# A minibinder on the surface of a YqcI/YcgG family protein

The binder covers a mixed surface of a YqcI/YcgG family protein from Alphaproteobacteria. Helices, strands and loops all contribute, presenting aromatic and aliphatic side chains alongside several arginines. The binder has 65 residues and three helices.

Target sequence: MSVTKPVPGPVGAFGTFIRDRDFPCVGAKSALGKGQLTHVVLEDMRSGAEDRRLLRAFYAFVKRYREDRTLFTSFAVSWQGPTGLSERDFERLLWERLQALHELDRAEHDWDGRVESDPDSPHFSFSLGEEAFFVVGLHDGASRLARRFSYPTLVFNLHDQFEMLREAGRYQRLHDKIMARDEALQGEPNPMIAEHGEAPPARQYAGRRVSEDWSCPFTPVG

Starting binder sequence: MKNLAQDREAIKEVHGLMIDVMEEKDAEGLLTPGEFMFYLSLLLNNSDTPEEAREKFKEIIEKLQ

Predicted structure:
Amino acid sequence: MSVTKPVPGPVGAFGTFIRDRDFPCVGAKSALGKGQLTHVVLEDMRSGAEDRRLLRAFYAFVKRYREDRTLFTSFAVSWQGPTGLSERDFERLLWERLQALHELDRAEHDWDGRVESDPDSPHFSFSLGEEAFFVVGLHDGASRLARRFSYPTLVFNLHDQFEMLREAGRYQRLHDKIMARDEALQGEPNPMIAEHGEAPPARQYAGRRVSEDWSCPFTPVG
Amino acid sequence: MKNLAQDREAIKEVHGLMIDVMEEKDAEGLLTPGEFMFYLSLLLNNSDTPEEAREKFKEIIEKLQ
Repeated sequence: MSVTKPVPGPVGAFGTFIRDRDFPCVGAKSALGKGQLTHVVLEDMRSGAEDRRLLRAFYAFVKRYREDRTLFTSFAVSWQGPTGLSERDFERLLWERLQALHELDRAEHDWDGRVESDPDSPHFSFSLGEEAFFVVGLHDGASRLARRFSYPTLVFNLHDQFEMLREAGRYQRLHDKIMARDEALQGEPNPMIAEHGEAPPARQYAGRRVSEDWSCPFTPVG
Repeated sequence: MKNLAQDREAIKEVHGLMIDVMEEKDAEGLLTPGEFMFYLSLLLNNSDTPEEAREKFKEIIEKLQ
């Protein structure tokens, strides 16, 4: 009897994708009601029609995190399309979606005062609901295998959880080795592996390798 | 029952085990910091013990290589 059964839609495809790659399942049941991983599924990444619905789910997530900050958790949103995006097209849609969410968010929330809103700053961190995040984009055209997923997806990792792990010490040794090895091969620092404070983190969000002169299209308001 | 994602010592342990796997597999640079955080979050929320998380991460790394 087959243990794999294709299921329509991003939730089913995400579970199948994870199992086929031996990734842990981002299961709705394990995340629902516990304030753990949250996965929201929407229709079209090109459209802002669902942005307010997305923000309501996002704010519920932030509220749960604030009730128990010891929980190691993240928020993910997937859209059913578009699929087949190039790296550049996915990057453009990622920043368009983040821009639209930000503009709605700023009507009721300030940027997290612990981080910078200028996307060209090494201390930039994207903010919604007055919390700071590091965004990881996934899509079916991703050049990085670690980001290749059948549906366009944004994962919001909490900034404070990055900082907690940075202070653990062991990751810093690994990071230093990676930076030295990559720089020796390419002759310049690689923004795809830089930590917060080393290079603008916005360069890493979409997953496309960008040059040093890349300019982030994000324009913070207020 | 508390899962690994709610236990700060378990979080630190899984974090260290993932780094150990990266070194063992000569996979430094395979994941960016954000990608590493994403997989850490997945493992903590979908594993019952740190050793289970370690084994799942080894399988993930092998498939990504």

All structures and binding effects described here are predicted by computation and are not experimental findings. Each step applies one or more changes to the parent, the best design up to that point, and is judged against it.

## Helix 2 and its neighbours

In the first step, L43K is set against the parent, and its predicted binding is far inferior. The binder's Leu43, in helix 2, has no steady contact with the target, yet the lysine variant cannot be placed reliably. Lost contacts do not explain this; the leucine may instead support the binder's own fold. The starting design remains the parent.

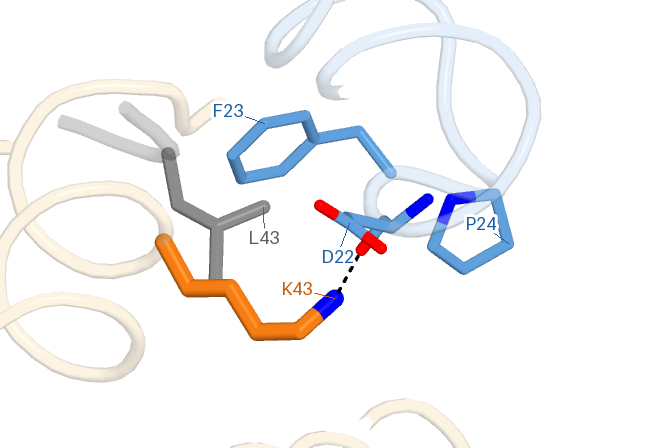
L43K near target Asp22, Phe23 and Pro24, with the old side chain gray, the new one orange and target residues blue. Only one of the repeated predictions is pictured each time, with dashes for its possible hydrogen bonds; the text goes by what most predictions agree on, which may be fewer bonds.

Predicted binding with F36W+L42K+E59L worsens sharply, and no dependable complex emerges. In the parent's helix 2, Phe36 rests against target Tyr171 and Leu42 grazes target Leu37, while Glu59 in helix 3 makes no lasting contact. A bulkier ring or a new charge could each disturb helix 2, but this step cannot separate the changes. All are discarded.

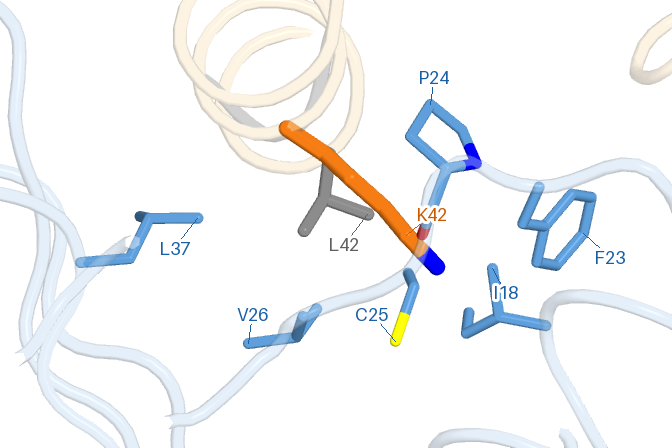
L42K laid onto the parent's pose, with target Ile18, Phe23, Val26 and Leu37.

Introducing L31F+L42I+I60A decreases the modelled affinity. The binder's new Phe31, in the loop before helix 2, meets target Ala146, and its Ile42 meets target Ile18, where the leucines made only glancing contacts. In helix 3, however, Ala60 loses the isoleucine's contact with target Phe23, and Leu64 leaves target Ala146. These losses may outweigh the gains, though no change is isolated. The parent is kept.

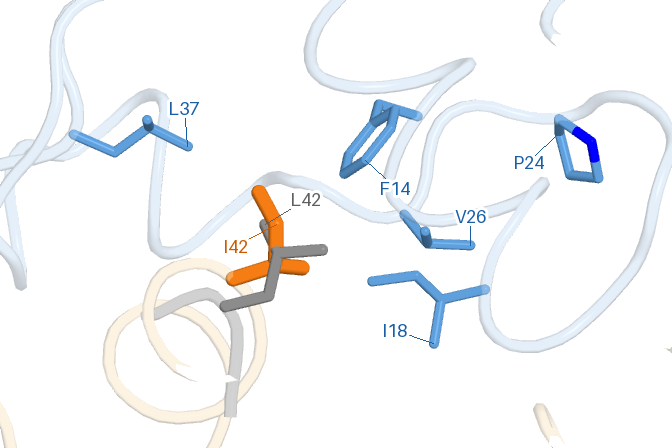
L42I with target Phe14, Ile18, Val26 and Leu37.

## Helix 1 and the start of helix 2

With I19P present, the binder's hold is expected to loosen greatly. The parent's Ile19 lies in helix 1 against target Arg170, Tyr171 and Leu174, whereas the variant has no trustworthy position on the target. Proline lacks the amide hydrogen that a helix uses for backbone hydrogen bonds, so it probably distorts helix 1 as well as removing this packing. Ile19 stays.

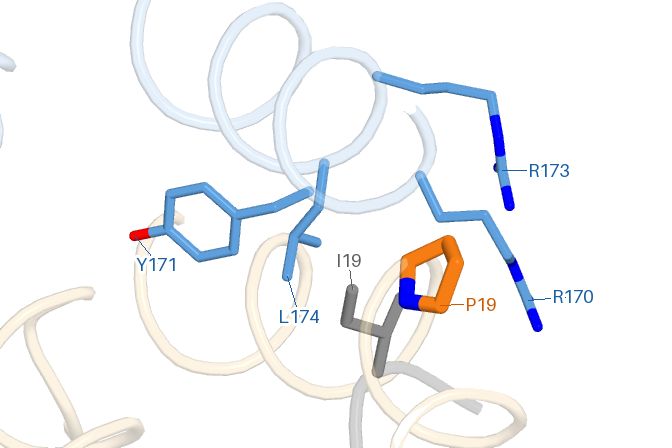
I19P laid onto the parent's pose, with target Arg170, Tyr171 and Leu174.

Versus the parent, Q6S+G34V+L43Q is predicted to bind much worse and yields no reliable complex. The binder's Gln6, in the N-terminal loop, normally touches target Leu71, and the backbone of its Gly34, in helix 2, hydrogen-bonds to target Asn157. So close an approach may leave no room for valine, but Leu43 also becomes polar again, and the cause remains open. None of the changes is kept.

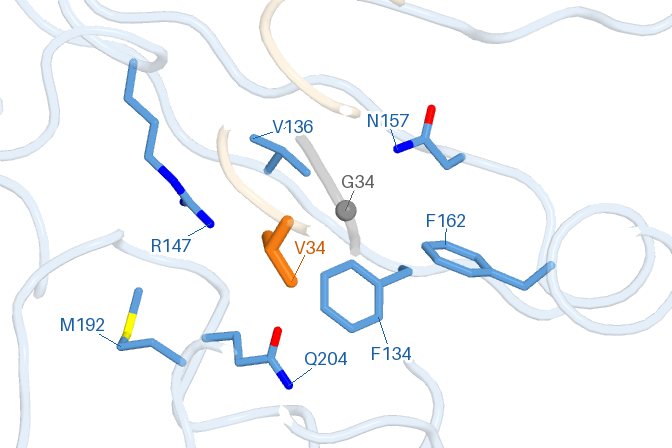
G34V laid onto the parent's pose, with target Val136, Asn157 and Phe162.

## The C-terminal end of helix 2

When N45Q is compared with the parent, its computed binding is essentially indistinguishable. The binder's Asn45 lies against target Gln36, while the longer glutamine forms a hydrogen bond to target Thr73. Elsewhere, binder Tyr39 loses its packing against target Ala146. The exchange appears roughly even, and the parent is unchanged.

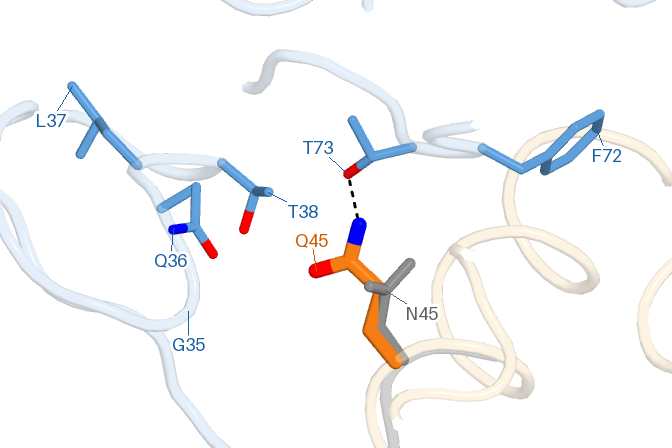
N45Q with target Gln36, Leu37, Phe72 and Thr73.

Modelled binding with L44R deteriorates severely, leaving the binder's placement uncertain. The parent's Leu44 joins Ile11, Met37, Leu40 and Ser41 around the ring of target Phe72. Arginine would bring a long, charged side chain into this largely nonpolar cluster, where it would probably be poorly solvated. Leu44 is retained.

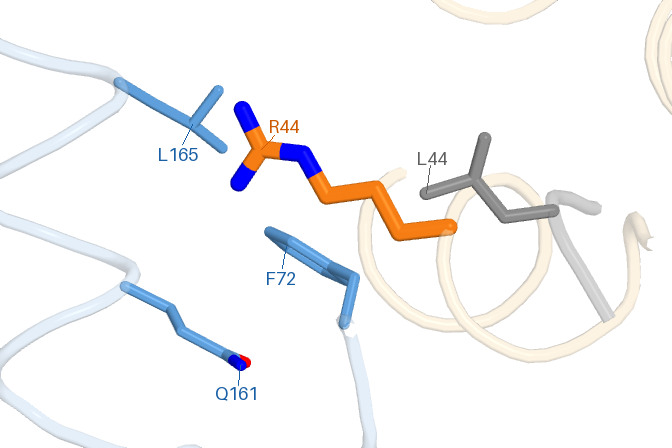
L44R laid onto the parent's pose, with target Phe72, Gln161 and Leu165.

Introducing N45R greatly decreases the predicted affinity. The parent's Asn45 touches target Gln36, but no new contacts can be assigned because the variant does not settle convincingly on the target. Since glutamine is tolerated here, the greater length or positive charge of arginine is the likely obstacle. The starting design is still the parent.

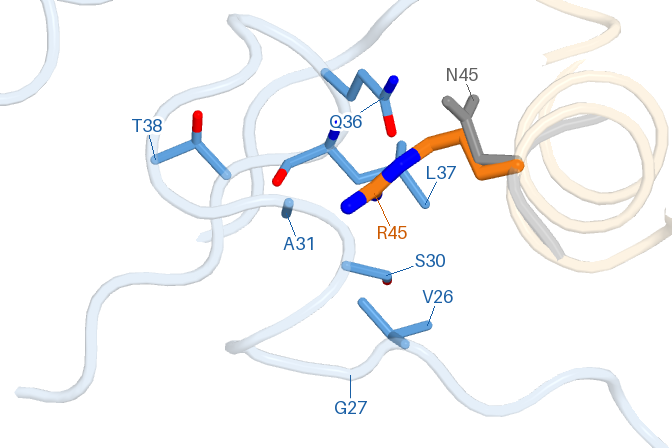
N45R laid onto the parent's pose, with target Ala31, Gln36 and Leu37.

## The N-terminal loop and the central face

Provided Q6R is present, the binder's hold is predicted to tighten. Like the glutamine it replaces, the binder's Arg6 lies against target Leu71, but it also forms a salt bridge with target Asp68. Arginine suits this pairing because its stem is nonpolar and its tip is positive. The salt bridge plausibly accounts for the gain, which comes even though binder Tyr39 and Ile60 lose contact with target Phe23, and Tyr39 its packing against target Ala146. Q6R becomes the parent.

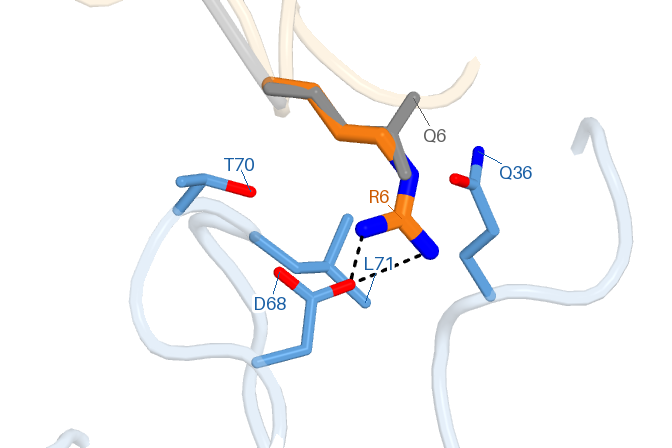
Q6R with target Asp68, Thr70 and Leu71.

Relative to this parent, N3Q+R6M+E35D is computed to bind far worse. In the binder's N-terminal loop, Gln3 loses the asparagine's faint contact with target Lys34 and Gln36, and Met6 holds neither target Asp68 nor Leu71. In helix 2, the shorter Asp35 keeps the salt bridges to target Arg144 and Arg147 but no longer nestles against Arg144.

The binder also shifts. Its Met22 gains contact with target Leu174, but its Ala5 loses a backbone hydrogen bond to target Phe72, and its Thr32 and Pro33 leave target Met192 and Ile193. Release of the N-terminal loop is a plausible cause, though the changes are not separated. All are dropped.

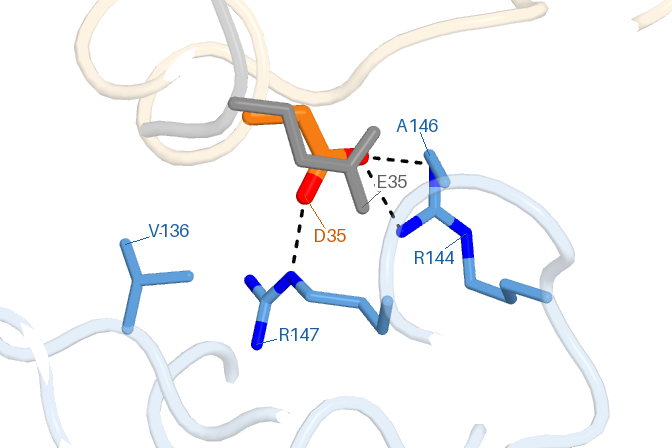
E35D with target Arg144, Ala146 and Arg147.

L42K, now tested alone against the parent, shows far inferior predicted binding and no reliable arrangement. In this parent, the binder's Leu42 sits against target Ile18, a nonpolar partner that cannot compensate a lysine's charge. This change may therefore have been enough to undermine F36W+L42K+E59L, although the parent then was different. Leu42 stays.

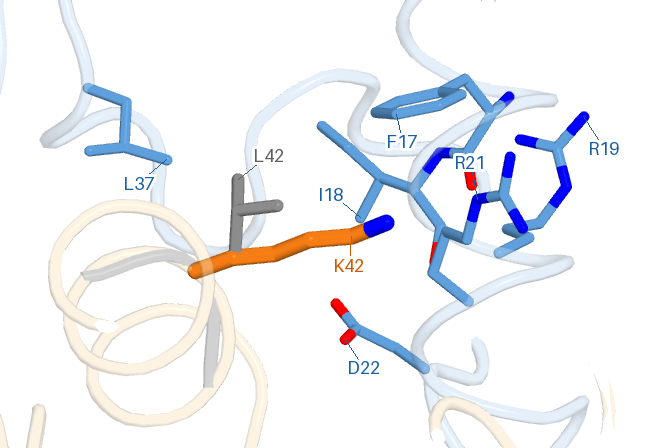
L42K laid onto the parent's pose, with target Phe17, Ile18 and Leu37.

Expected binding with E35K worsens markedly, and the complex becomes uncertain. The binder's Glu35 lies against target Ala146 and forms salt bridges with target Arg144 and Arg147. Lysine presumably turns that attraction into repulsion, whereas the aspartate tried earlier preserves both the charge and the bridges. Glu35 is retained.

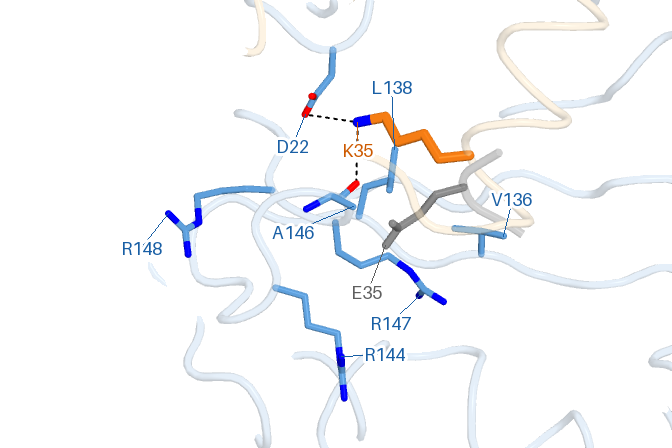
E35K with target Arg144, Ala146 and Arg147.

## Helix 3 and the adjoining helix 2

Introducing E59K leaves the predicted affinity about unchanged. The binder's Glu59 has no persistent target partner, while Lys59 reaches target Pro24. Binder Pro33 also gains contact with target Phe162, but binder Ser41 loses a hydrogen bond to target Ser74. Tolerance of a charge reversal suggests that this position is peripheral. The change is not adopted.

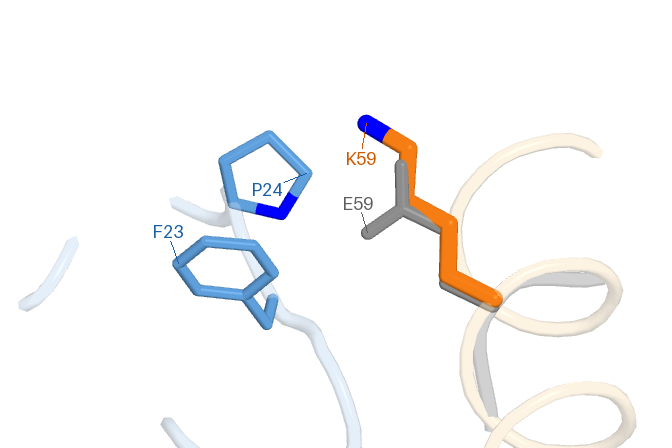
E59K with target Phe23 and Pro24.

With L64I in place, the modelled binding holds at about the same level. Both side chains, at the end of the binder's helix 3, rest against target Leu145 and Ala146. This small nonpolar patch appears indifferent to where the side chain branches. The Q6R design remains the parent.

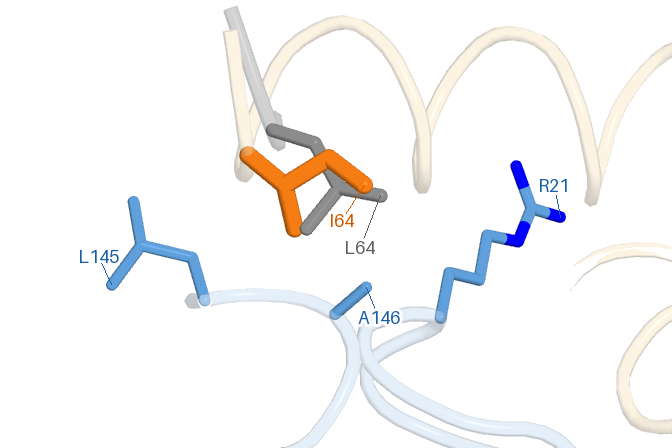
L64I with target Arg21, Leu145 and Ala146.

Versus the parent, F38M+N45H+K63R is predicted to bind better. In the binder's helix 2, Met38 keeps the phenylalanine's contacts with target Leu138 and Val155 but gives up Phe14 and Phe17. Binder His45 preserves what the asparagine does in this parent: hydrogen bonds to the backbones of target Lys34 and Phe72, and contact with target Leu37. It also adds contact with target Gln36.

In helix 3, Arg63 only brushes target Asp22, Phe23, Pro24 and Leu145, much as the lysine brushed target Asp20. Binder Pro33 gains contact with target Phe162. A flexible methionine and a compact histidine ring may let helix 2 seat better, but no single change can be credited. All three pass into the new parent.

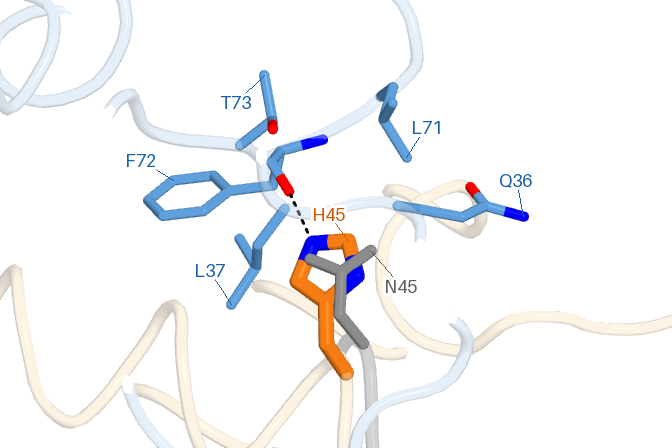
N45H with target Gln36, Leu37 and Phe72.

## Within helix 1 and at the head of helix 2

Set against the parent, K12P has far inferior predicted binding, with no credible placement. The binder's Lys12 makes no stable target contact, so the explanation probably lies in the backbone. A proline inside helix 1 could displace binder Ile11 from target Phe72, and binder His15 from target Leu165 and Tyr171. The change is discarded.

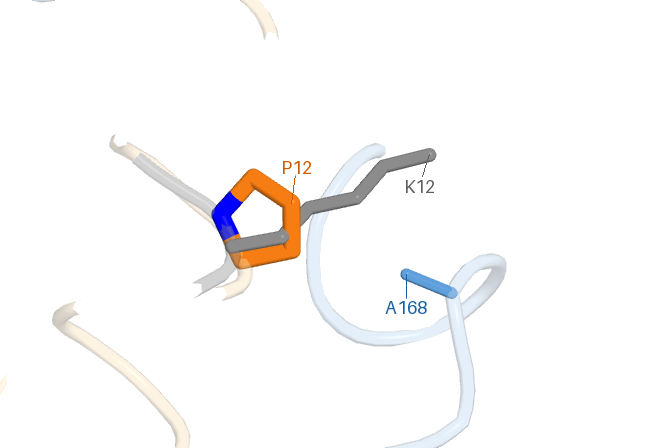
K12P laid onto the parent's pose, with target Ala168.

Computed binding with P33K worsens steeply, and the binder again lacks a well-defined position. Its Pro33 sits at the start of helix 2, where proline is readily accommodated, and touches target Phe162. Lysine probably sacrifices both that rigidity and a compact nonpolar contact. The parent is kept.

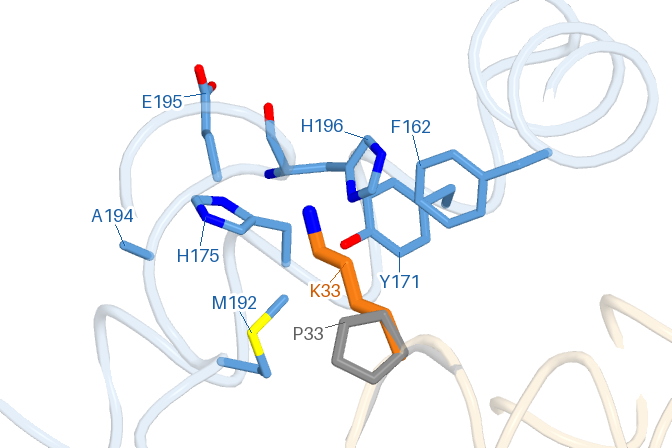
P33K laid onto the parent's pose, with target Phe162, Tyr171 and Met192.

## The complete interface

The best design carries Q6R+F38M+N45H+K63R. It is predicted to bind far better than the starting design, and its interface is modelled with confidence.

Final binder sequence: MKNLARDREAIKEVHGLMIDVMEEKDAEGLLTPGEFMMYLSLLLHNSDTPEEAREKFKEIIERLQ

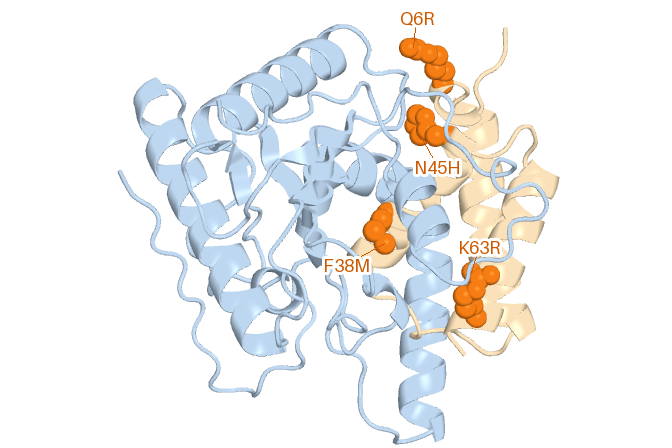
The whole final complex, with the target pale blue, the binder pale orange and the side chains changed by Q6R+F38M+N45H+K63R as orange spheres.

The predictions favor a largely nonpolar face on helix 2. Binder Met37, Leu40 and Leu44, helped by Ile11, surround target Phe72, while Met38 covers target Leu138 and Val155, and Leu42 now meets target Ala13 and Phe14. Binder Pro33 suits target Phe162, and Gly34 is best left small beside target Asn157, although it is never changed alone. Ile19 supplies further nonpolar contact from helix 1, and either leucine or isoleucine serves at binder position 64.

Around this core, the predictions favor complementary charges: arginine at binder position 6 for target Asp68, and glutamate at position 35 for target Arg144 and Arg147. Untested salt bridges also join binder Asp26 and Glu28 to target Arg181, and binder Asp48 to target Lys34. Binder position 45 accepts a medium-sized polar side chain, with histidine in the best design. The changes to avoid are proline inside helix 1, lysine at binder positions 33, 35, 42 or 43, and arginine at 44 or 45.